A surface crowded with arginines and aromatic rings poses two problems at once: a binder must accommodate the positive charge, and it must cover the rings with side chains that fit. Such was the site on this target, the RNA 2',3'-cyclic phosphodiesterase from Betaproteobacteria.

Target sequence: MPAAERAAAACRLFLALWPTPAERDELLHYQRRWSWPPGAAPIVAERLHLTLHFIGALPRQRLGEVSAGLQVASEPCEVVLDRAEVWPHGLVVLRATSPPAALQQLHGRLGEALQALGLKPEKRRFRPHVTLARRATGSIPPLASVALRWQLSSYTLVESLAGAAGGYLVRQRYD

The starting design, a 64-residue minibinder: MSKREKELLKLLQEIAQLKRDFLKKIKKILKNNSGKEAEEKLKESWEIFQIFMHEYAFALDRFL

The predicted pose of the binder on its target:
Amino acid sequence: MPAAERAAAACRLFLALWPTPAERDELLHYQRRWSWPPGAAPIVAERLHLTLHFIGALPRQRLGEVSAGLQVASEPCEVVLDRAEVWPHGLVVLRATSPPAALQQLHGRLGEALQALGLKPEKRRFRPHVTLARRATGSIPPLASVALRWQLSSYTLVESLAGAAGGYLVRQRYD
Amino acid sequence: MSKREKELLKLLQEIAQLKRDFLKKIKKILKNNSGKEAEEKLKESWEIFQIFMHEYAFALDRFL
Repeated sequence: MPAAERAAAACRLFLALWPTPAERDELLHYQRRWSWPPGAAPIVAERLHLTLHFIGALPRQRLGEVSAGLQVASEPCEVVLDRAEVWPHGLVVLRATSPPAALQQLHGRLGEALQALGLKPEKRRFRPHVTLARRATGSIPPLASVALRWQLSSYTLVESLAGAAGGYLVRQRYD
Repeated sequence: MSKREKELLKLLQEIAQLKRDFLKKIKKILKNNSGKEAEEKLKESWEIFQIFMHEYAFALDRFL
């Protein structure tokens, strides 16, 4: 059996808020203001996002069913990324410390939709954040306070593509 | 070793170190705590570990 046929059998998925080009540029400008230690791995522009749910591996034949089942009610809101933290092992994140009720409700509805699809949403507290870098112990944040505003008007189902040409592919946008 | 192979090895070493540190933290929590306090600390540690593992799972995909 050719390996290419087996390689198409699964997709790796997550649900996310995806920055607009303007929001992404603002994140990149903020990220560049940090002093990163040697060996740090700042997250590249194309991978900056706010994860709603990790889904993981899914048989590709289920992608259409799952994509359709993740259409849930979503109310527009503003998410303010307002606290930079260095987590253990040098994960640098920008948190939304006061997430709006609409975001929390969207996360909850998506969790219920995942369960209805026979998938297991993680039972962890929702800690909305954008990862800025890995291996960044000893990084120095910029002195100024931070408040980056994201307008939640949609959420996305995203596939993490394997291989050297990999990346994140938005499979479905939910407006 | 190619640049790509060096980056993959570094990523795998980070994952291995995360798992070792998680186990060490779990052992310390169980040694120093009991009952509900231990349960809460284990739950928090597990939640943070899951966030790290998901970050690294997606980073690893570009090498598969």

Nothing here was measured; the structures were computed, and every binding outcome was inferred from them.

The binder's first helix lay against the target's H89 and R135. Its second helix made most of the contacts, reaching from the target's R124 and R127 loop across several strands to the loop around A164.

Round 1 tried H54->E in the second helix. The histidine had rested on the target's own residue 54, a phenylalanine, and hydrogen-bonded to its E122. Seemingly, the variant's predicted affinity was higher than that of the starting design. The glutamate stayed on the ring and formed a salt bridge with the target's R124, which probably outweighed having the like-charged E122 nearby. The mutation was kept.

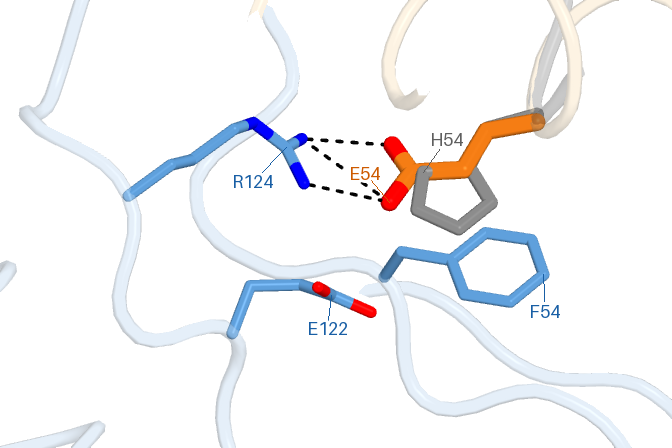
H54->E beside the target's F54, E122 and R124, with the old side chain gray, the new one orange and target residues blue. In every panel, a dashed line is a polar contact in that particular model; the description keeps to bonds found in a majority of the models.

Round 2 made I48->F, where the isoleucine had touched the target's W87. I'd call it a predicted winner for binding, and it was carried forward. The phenylalanine reached both W87 and the target's R127, although a few contacts elsewhere were lost. An aromatic ring can pack well against both tryptophan and arginine, which may explain the gain.

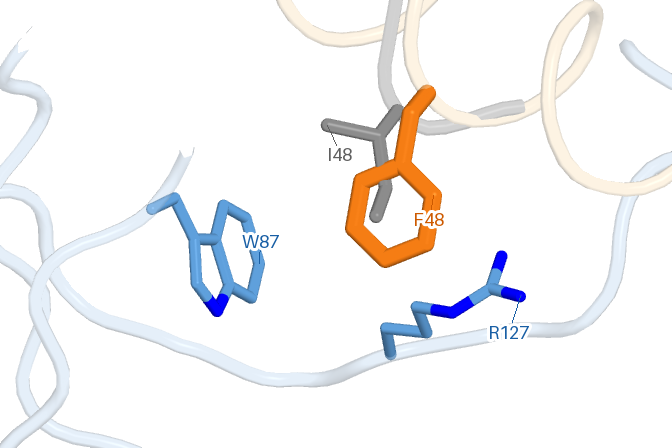
I48->F with the target's W87 and R127.

In round 3 came A59->K, at an alanine that only grazed the target's R134. When it was introduced into the best design so far, predicted binding was greatly weakened. No reliable bound structure emerged, so the cause was uncertain, but a long, positive side chain could have been both crowded and repelled beside an arginine. Alanine stayed.

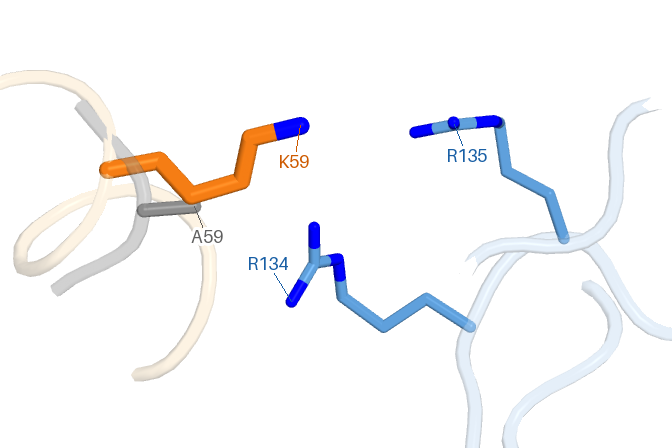
A59->K with the target's R134 and R135.

Round 4 tested E54->N, replacing the glutamate that lay on the target's F54 and paired with its R124. The binder bearing it was predicted to engage the target less tightly than the best design so far. Asparagine kept the ring contact and hydrogen-bonded to the target's E122, much as histidine had, but that apparently did not make up for the salt bridge. Glutamate was retained.

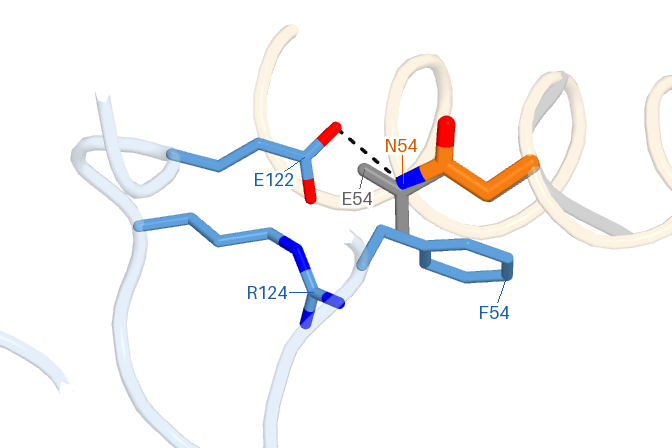
E54->N with the target's F54, E122 and R124.

Round 5 introduced E55->Y. This glutamate had packed against the target's L91 and T131 and hydrogen-bonded to the threonine. The variant's computed affinity appeared far lower, and it was dropped. The complex could not be modelled with confidence; plausibly, a bulky ring did not fit where a flexible acid had met the strands.

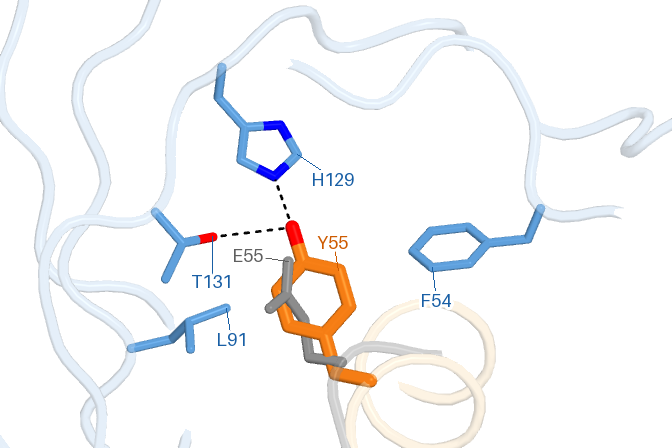
E55->Y with the target's F54, L91, H129 and T131.

Round 6 brought F58->L, at a ring that had contacted the target's F14, F54 and Y168. I'd count this a winner for predicted binding, and it joined the best design so far. Leucine kept F14 and F54 but gave up Y168. Fewer partners did not explain a gain, though the smaller side chain may have sat more comfortably among the rings.

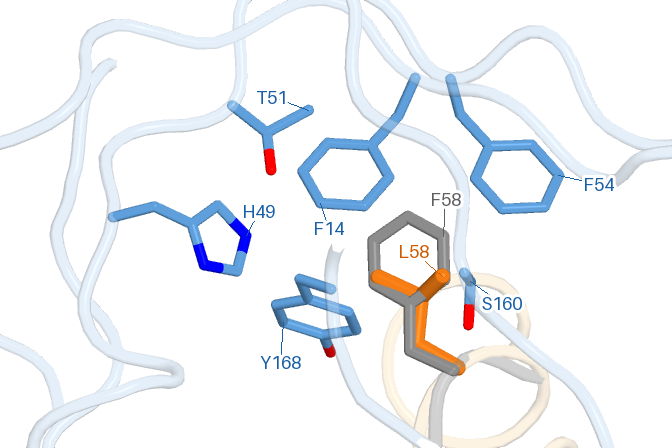
F58->L with the target's F14, H49, T51, F54, S160 and Y168.

Round 7 made E47->Y. The glutamate had lain against the target's R124 and R127, forming a salt bridge with the latter. With tyrosine introduced, modelled binding was sharply weakened. The ring still touched both arginines, but the bridge was gone, as was the contact of the binder's F48 with R127. The binder's E44 took up a bridge to R127, yet charge at position 47 itself seemed to matter. The mutation was discarded.

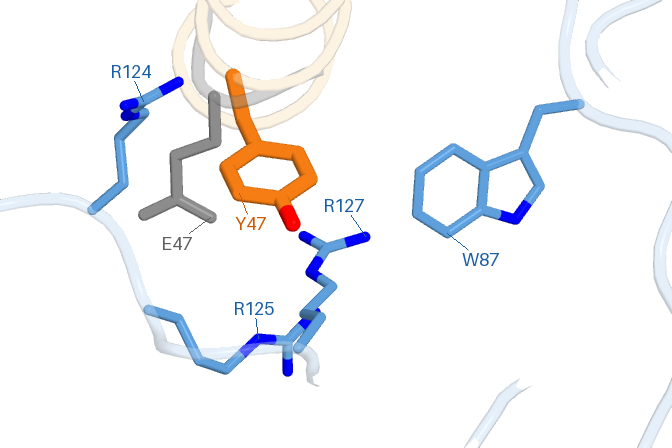
E47->Y with the target's W87, R124, R125 and R127.

Round 8 combined E54->D, D61->K and R62->M. The binder's E54 had paired with the target's R124. Its D61 had made a salt bridge to R12, a hydrogen bond to S160 and a backbone hydrogen bond to G163. Its R62 had bonded backbone to backbone with A164, near the target's R47 and R134. The triple mutant was expected to bind far less tightly and was set aside. It gave no trustworthy bound structure. Charge reversal beside R12 was an obvious suspect, but no single mutation could be blamed.

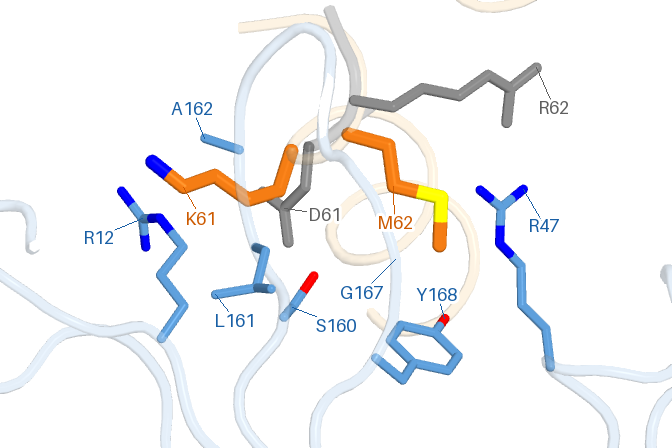
D61->K and R62->M with the target's R12, R47, S160, L161, A162, G167 and Y168.

Round 9 tried E54->R, at the glutamate lying between the target's R124 and E122, against its F54. The predicted affinity was seemingly lower than that of the best design so far, which stood. Arginine kept the ring contact and made a salt bridge to E122 instead. The two bridges were apparently unequal, perhaps because this one added positive charge to an already positive neighbourhood.

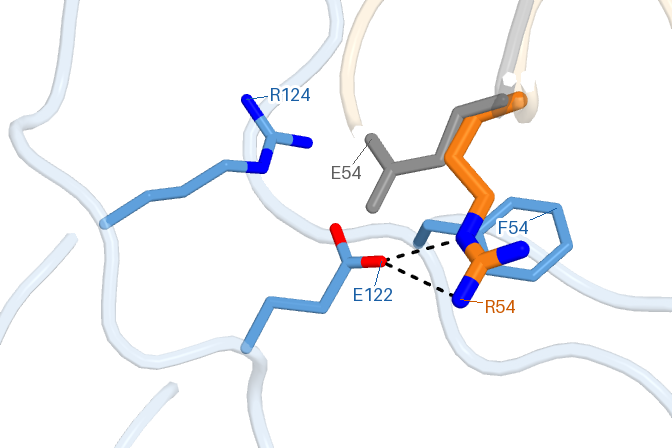
E54->R with the target's F54, E122 and R124.

In round 10, E44->D shortened a glutamate that scarcely reached the target's R127. I'd call the mutation neutral for predicted binding, and it was not adopted. Aspartate formed salt bridges with the target's R125 and R127, but ion pairs at an interface's edge compete with water and may have added little.

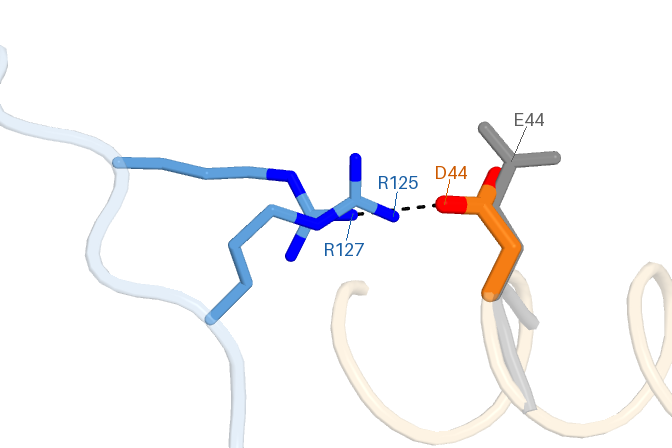
E44->D with the target's R125 and R127.

Round 11 tested E47->D, at the acid that touched the target's R124 and bridged to its R127. On its introduction, computed binding was left essentially unchanged, and glutamate remained. Aspartate lost some packing against R127 but preserved the salt bridge. Together with the tyrosine result, this suggested that charge mattered more here than length.

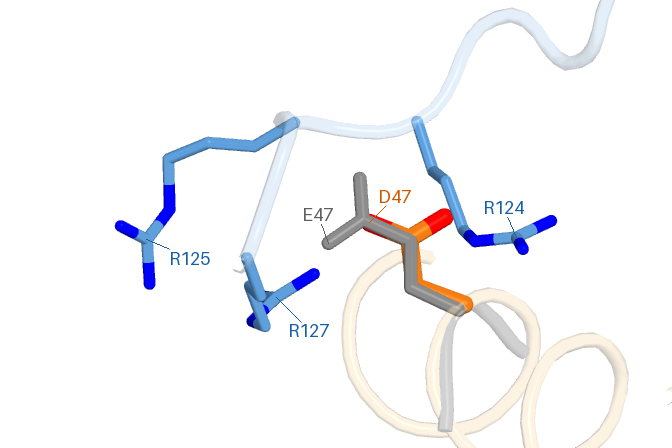
E47->D with the target's R124, R125 and R127.

Round 12 made R62->F. The arginine had sat near the target's R47 and R134 while its backbone hydrogen-bonded to A164. The binder bearing phenylalanine engaged the target less tightly in the prediction and was rejected. The ring packed against the target's R47 and G166, but the backbone bond disappeared. That loss may have cost more than removing the charge repulsion gained.

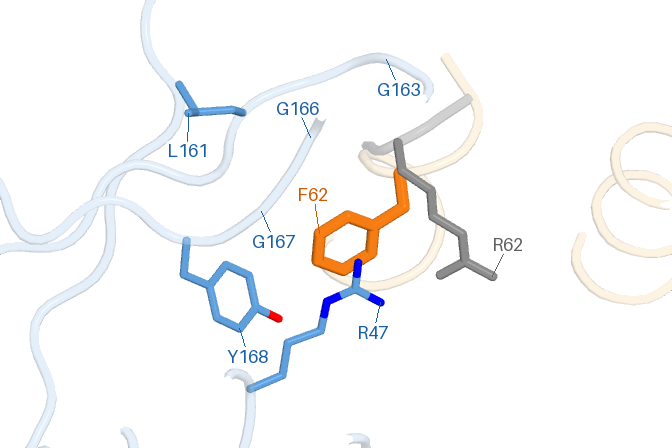
R62->F with the target's R47, L161, G163, G166, G167 and Y168.

Round 13 introduced L58->V, where leucine had rested on the target's F14 and F54. Modelled affinity appeared much lower, so leucine stayed. Valine touched the target's F54 and Y168 but no longer F14, and was probably too short to fill the space among the rings.

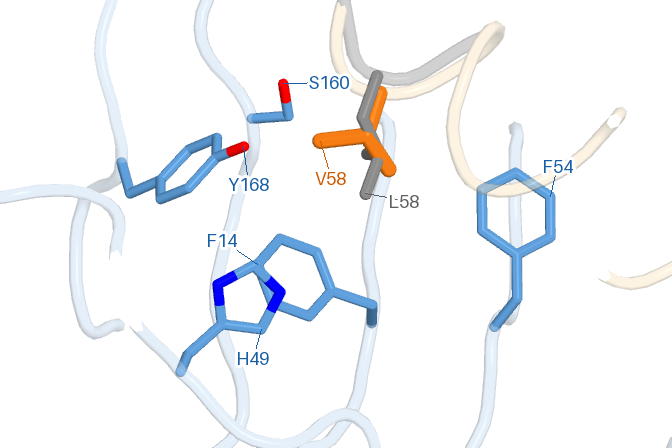
L58->V with the target's F14, H49, F54, S160 and Y168.

Round 14 changed the first helix with K10->Q, E14->D and L18->I. The lysine had pressed against the target's like-charged R135, the glutamate had bridged to R134 and R135, and the leucine had touched H89. I'd call the set a predicted winner, and all three were carried forward. Glutamine still touched R135, aspartate bridged to R135 alone, and isoleucine stayed on H89. Relief of repulsion at position 10 was plausible, but the mutations were not tested separately.

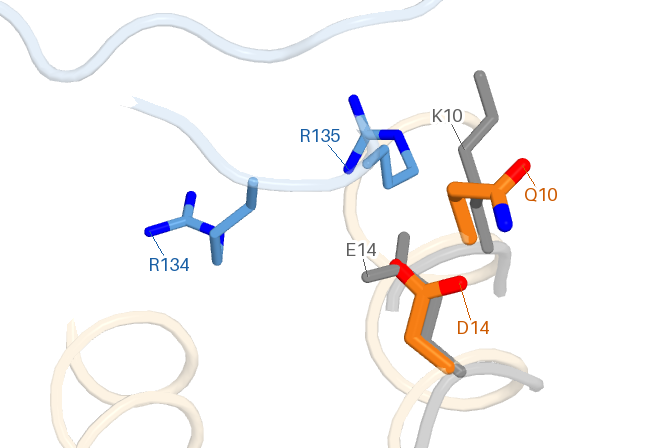
E14->D and K10->Q with the target's R134 and R135.

Round 15 tried L58->I, again at the leucine on the target's F14 and F54. When it entered the best design so far, predicted binding stayed about the same, and leucine was retained. Isoleucine kept both rings and added the target's T51 and Y168, while contacts shifted elsewhere, including the loss of the binder's D61 hydrogen bond to S160. Side chains of this size seemed to suit the spot, whichever way they branched.

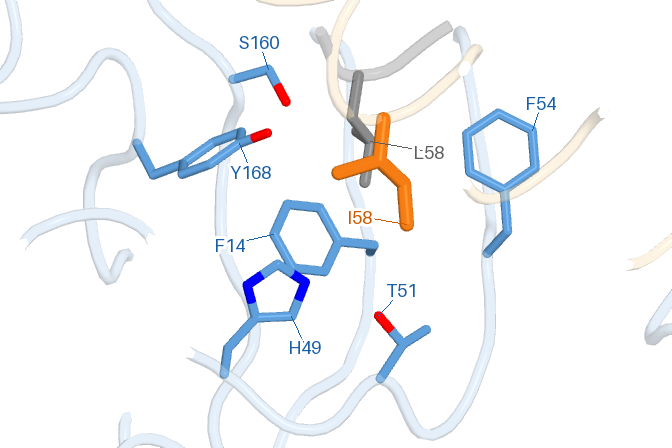
L58->I with the target's F14, H49, T51, F54, S160 and Y168.

Round 16 made R62->K, at the residue whose backbone bonded to the target's A164. The lysine variant was expected to engage the target about as tightly as the best design so far, and was not taken up. The backbone bond survived, consistent with the idea that it mattered more than the choice of basic side chain.

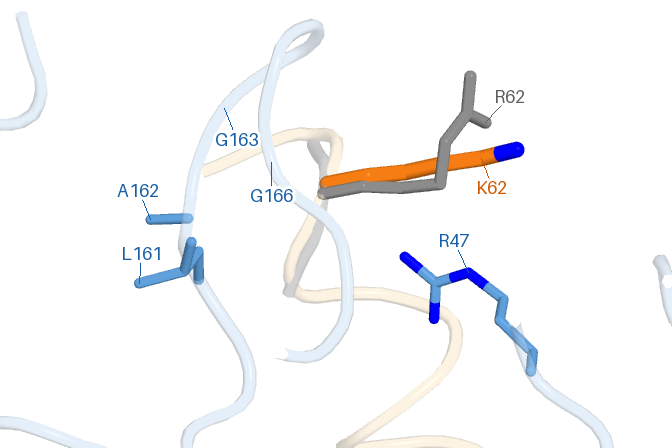
R62->K with the target's R47, L161, A162, G163 and G166.

Round 17 tested D14->W, where aspartate had packed and paired with the target's R135. Computed affinity seemed much the same, and aspartate stayed. Tryptophan spread over the target's H89, G90 and R135, and the binder's E55 gained a salt bridge to R134. These additions may simply have balanced the lost bridge to R135.

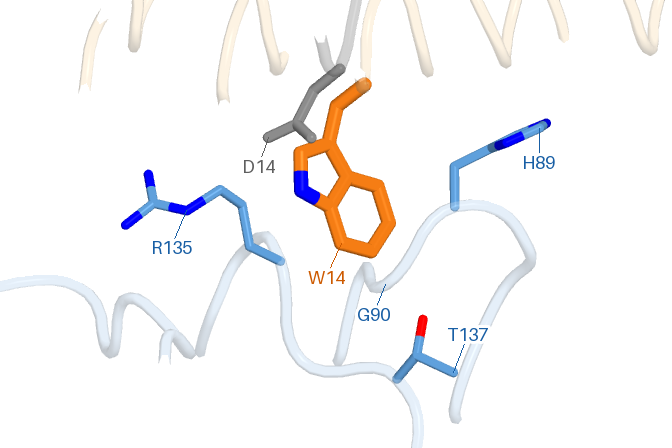
D14->W with the target's H89, G90, R135 and T137.

Round 18 brought E54->F, replacing the glutamate that touched the target's F54 and bridged to its R124. I'd call it a loser for predicted binding, and it was not kept. The new ring packed against the target's F54 and E122 but, like histidine, asparagine and arginine, lacked the bridge to R124, the likeliest common explanation.

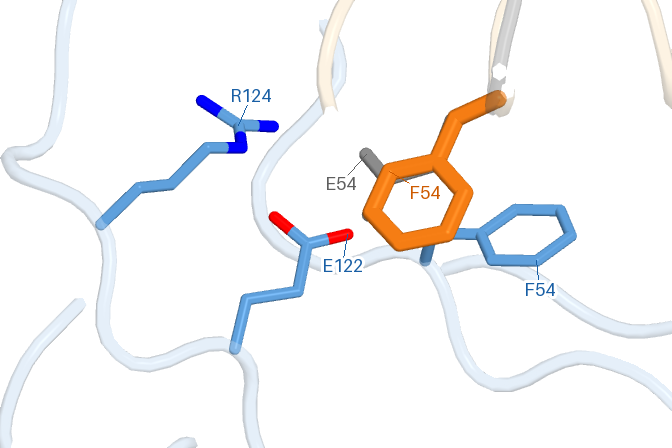
E54->F with the target's F54, E122 and R124.

The best design overall was the one from round 14, carrying K10->Q, E14->D, L18->I, I48->F, H54->E and F58->L. It was predicted to bind far better than the start, with a confidently modelled interface.

Final sequence: MSKREKELLQLLQDIAQIKRDFLKKIKKILKNNSGKEAEEKLKESWEFFQIFMEEYALALDRFL

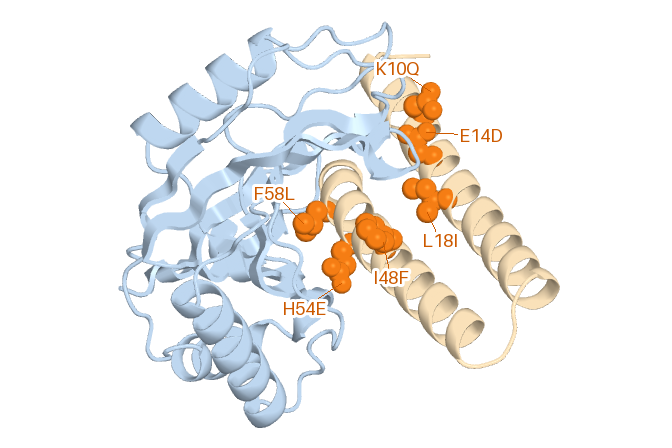
The final complex, with the target pale blue, the binder pale orange and side chains that differ from the start as orange spheres.

For this target, the predictions favored acids placed against particular arginines: glutamate at binder position 54 for R124, and glutamate or aspartate at 47 for R127. They favored phenylalanine at 48 against the target's W87 and R127, and leucine or isoleucine at 58 against its F14 and F54, over the larger phenylalanine and especially the smaller valine. At 62, arginine or lysine preserved the backbone bond to the target's A164. Positions 14 and 44 appeared more tolerant.

The binder's F52, never varied, covered the target's W87, P88, H89 and L91, and its D61, never varied alone, tied together R12, S160 and G163. The predictions argued against lysine in place of the small alanine at 59 and against the aromatic replacements tried at 47, 54, 55 and 62, each of which displaced a residue making a salt bridge or hydrogen bond.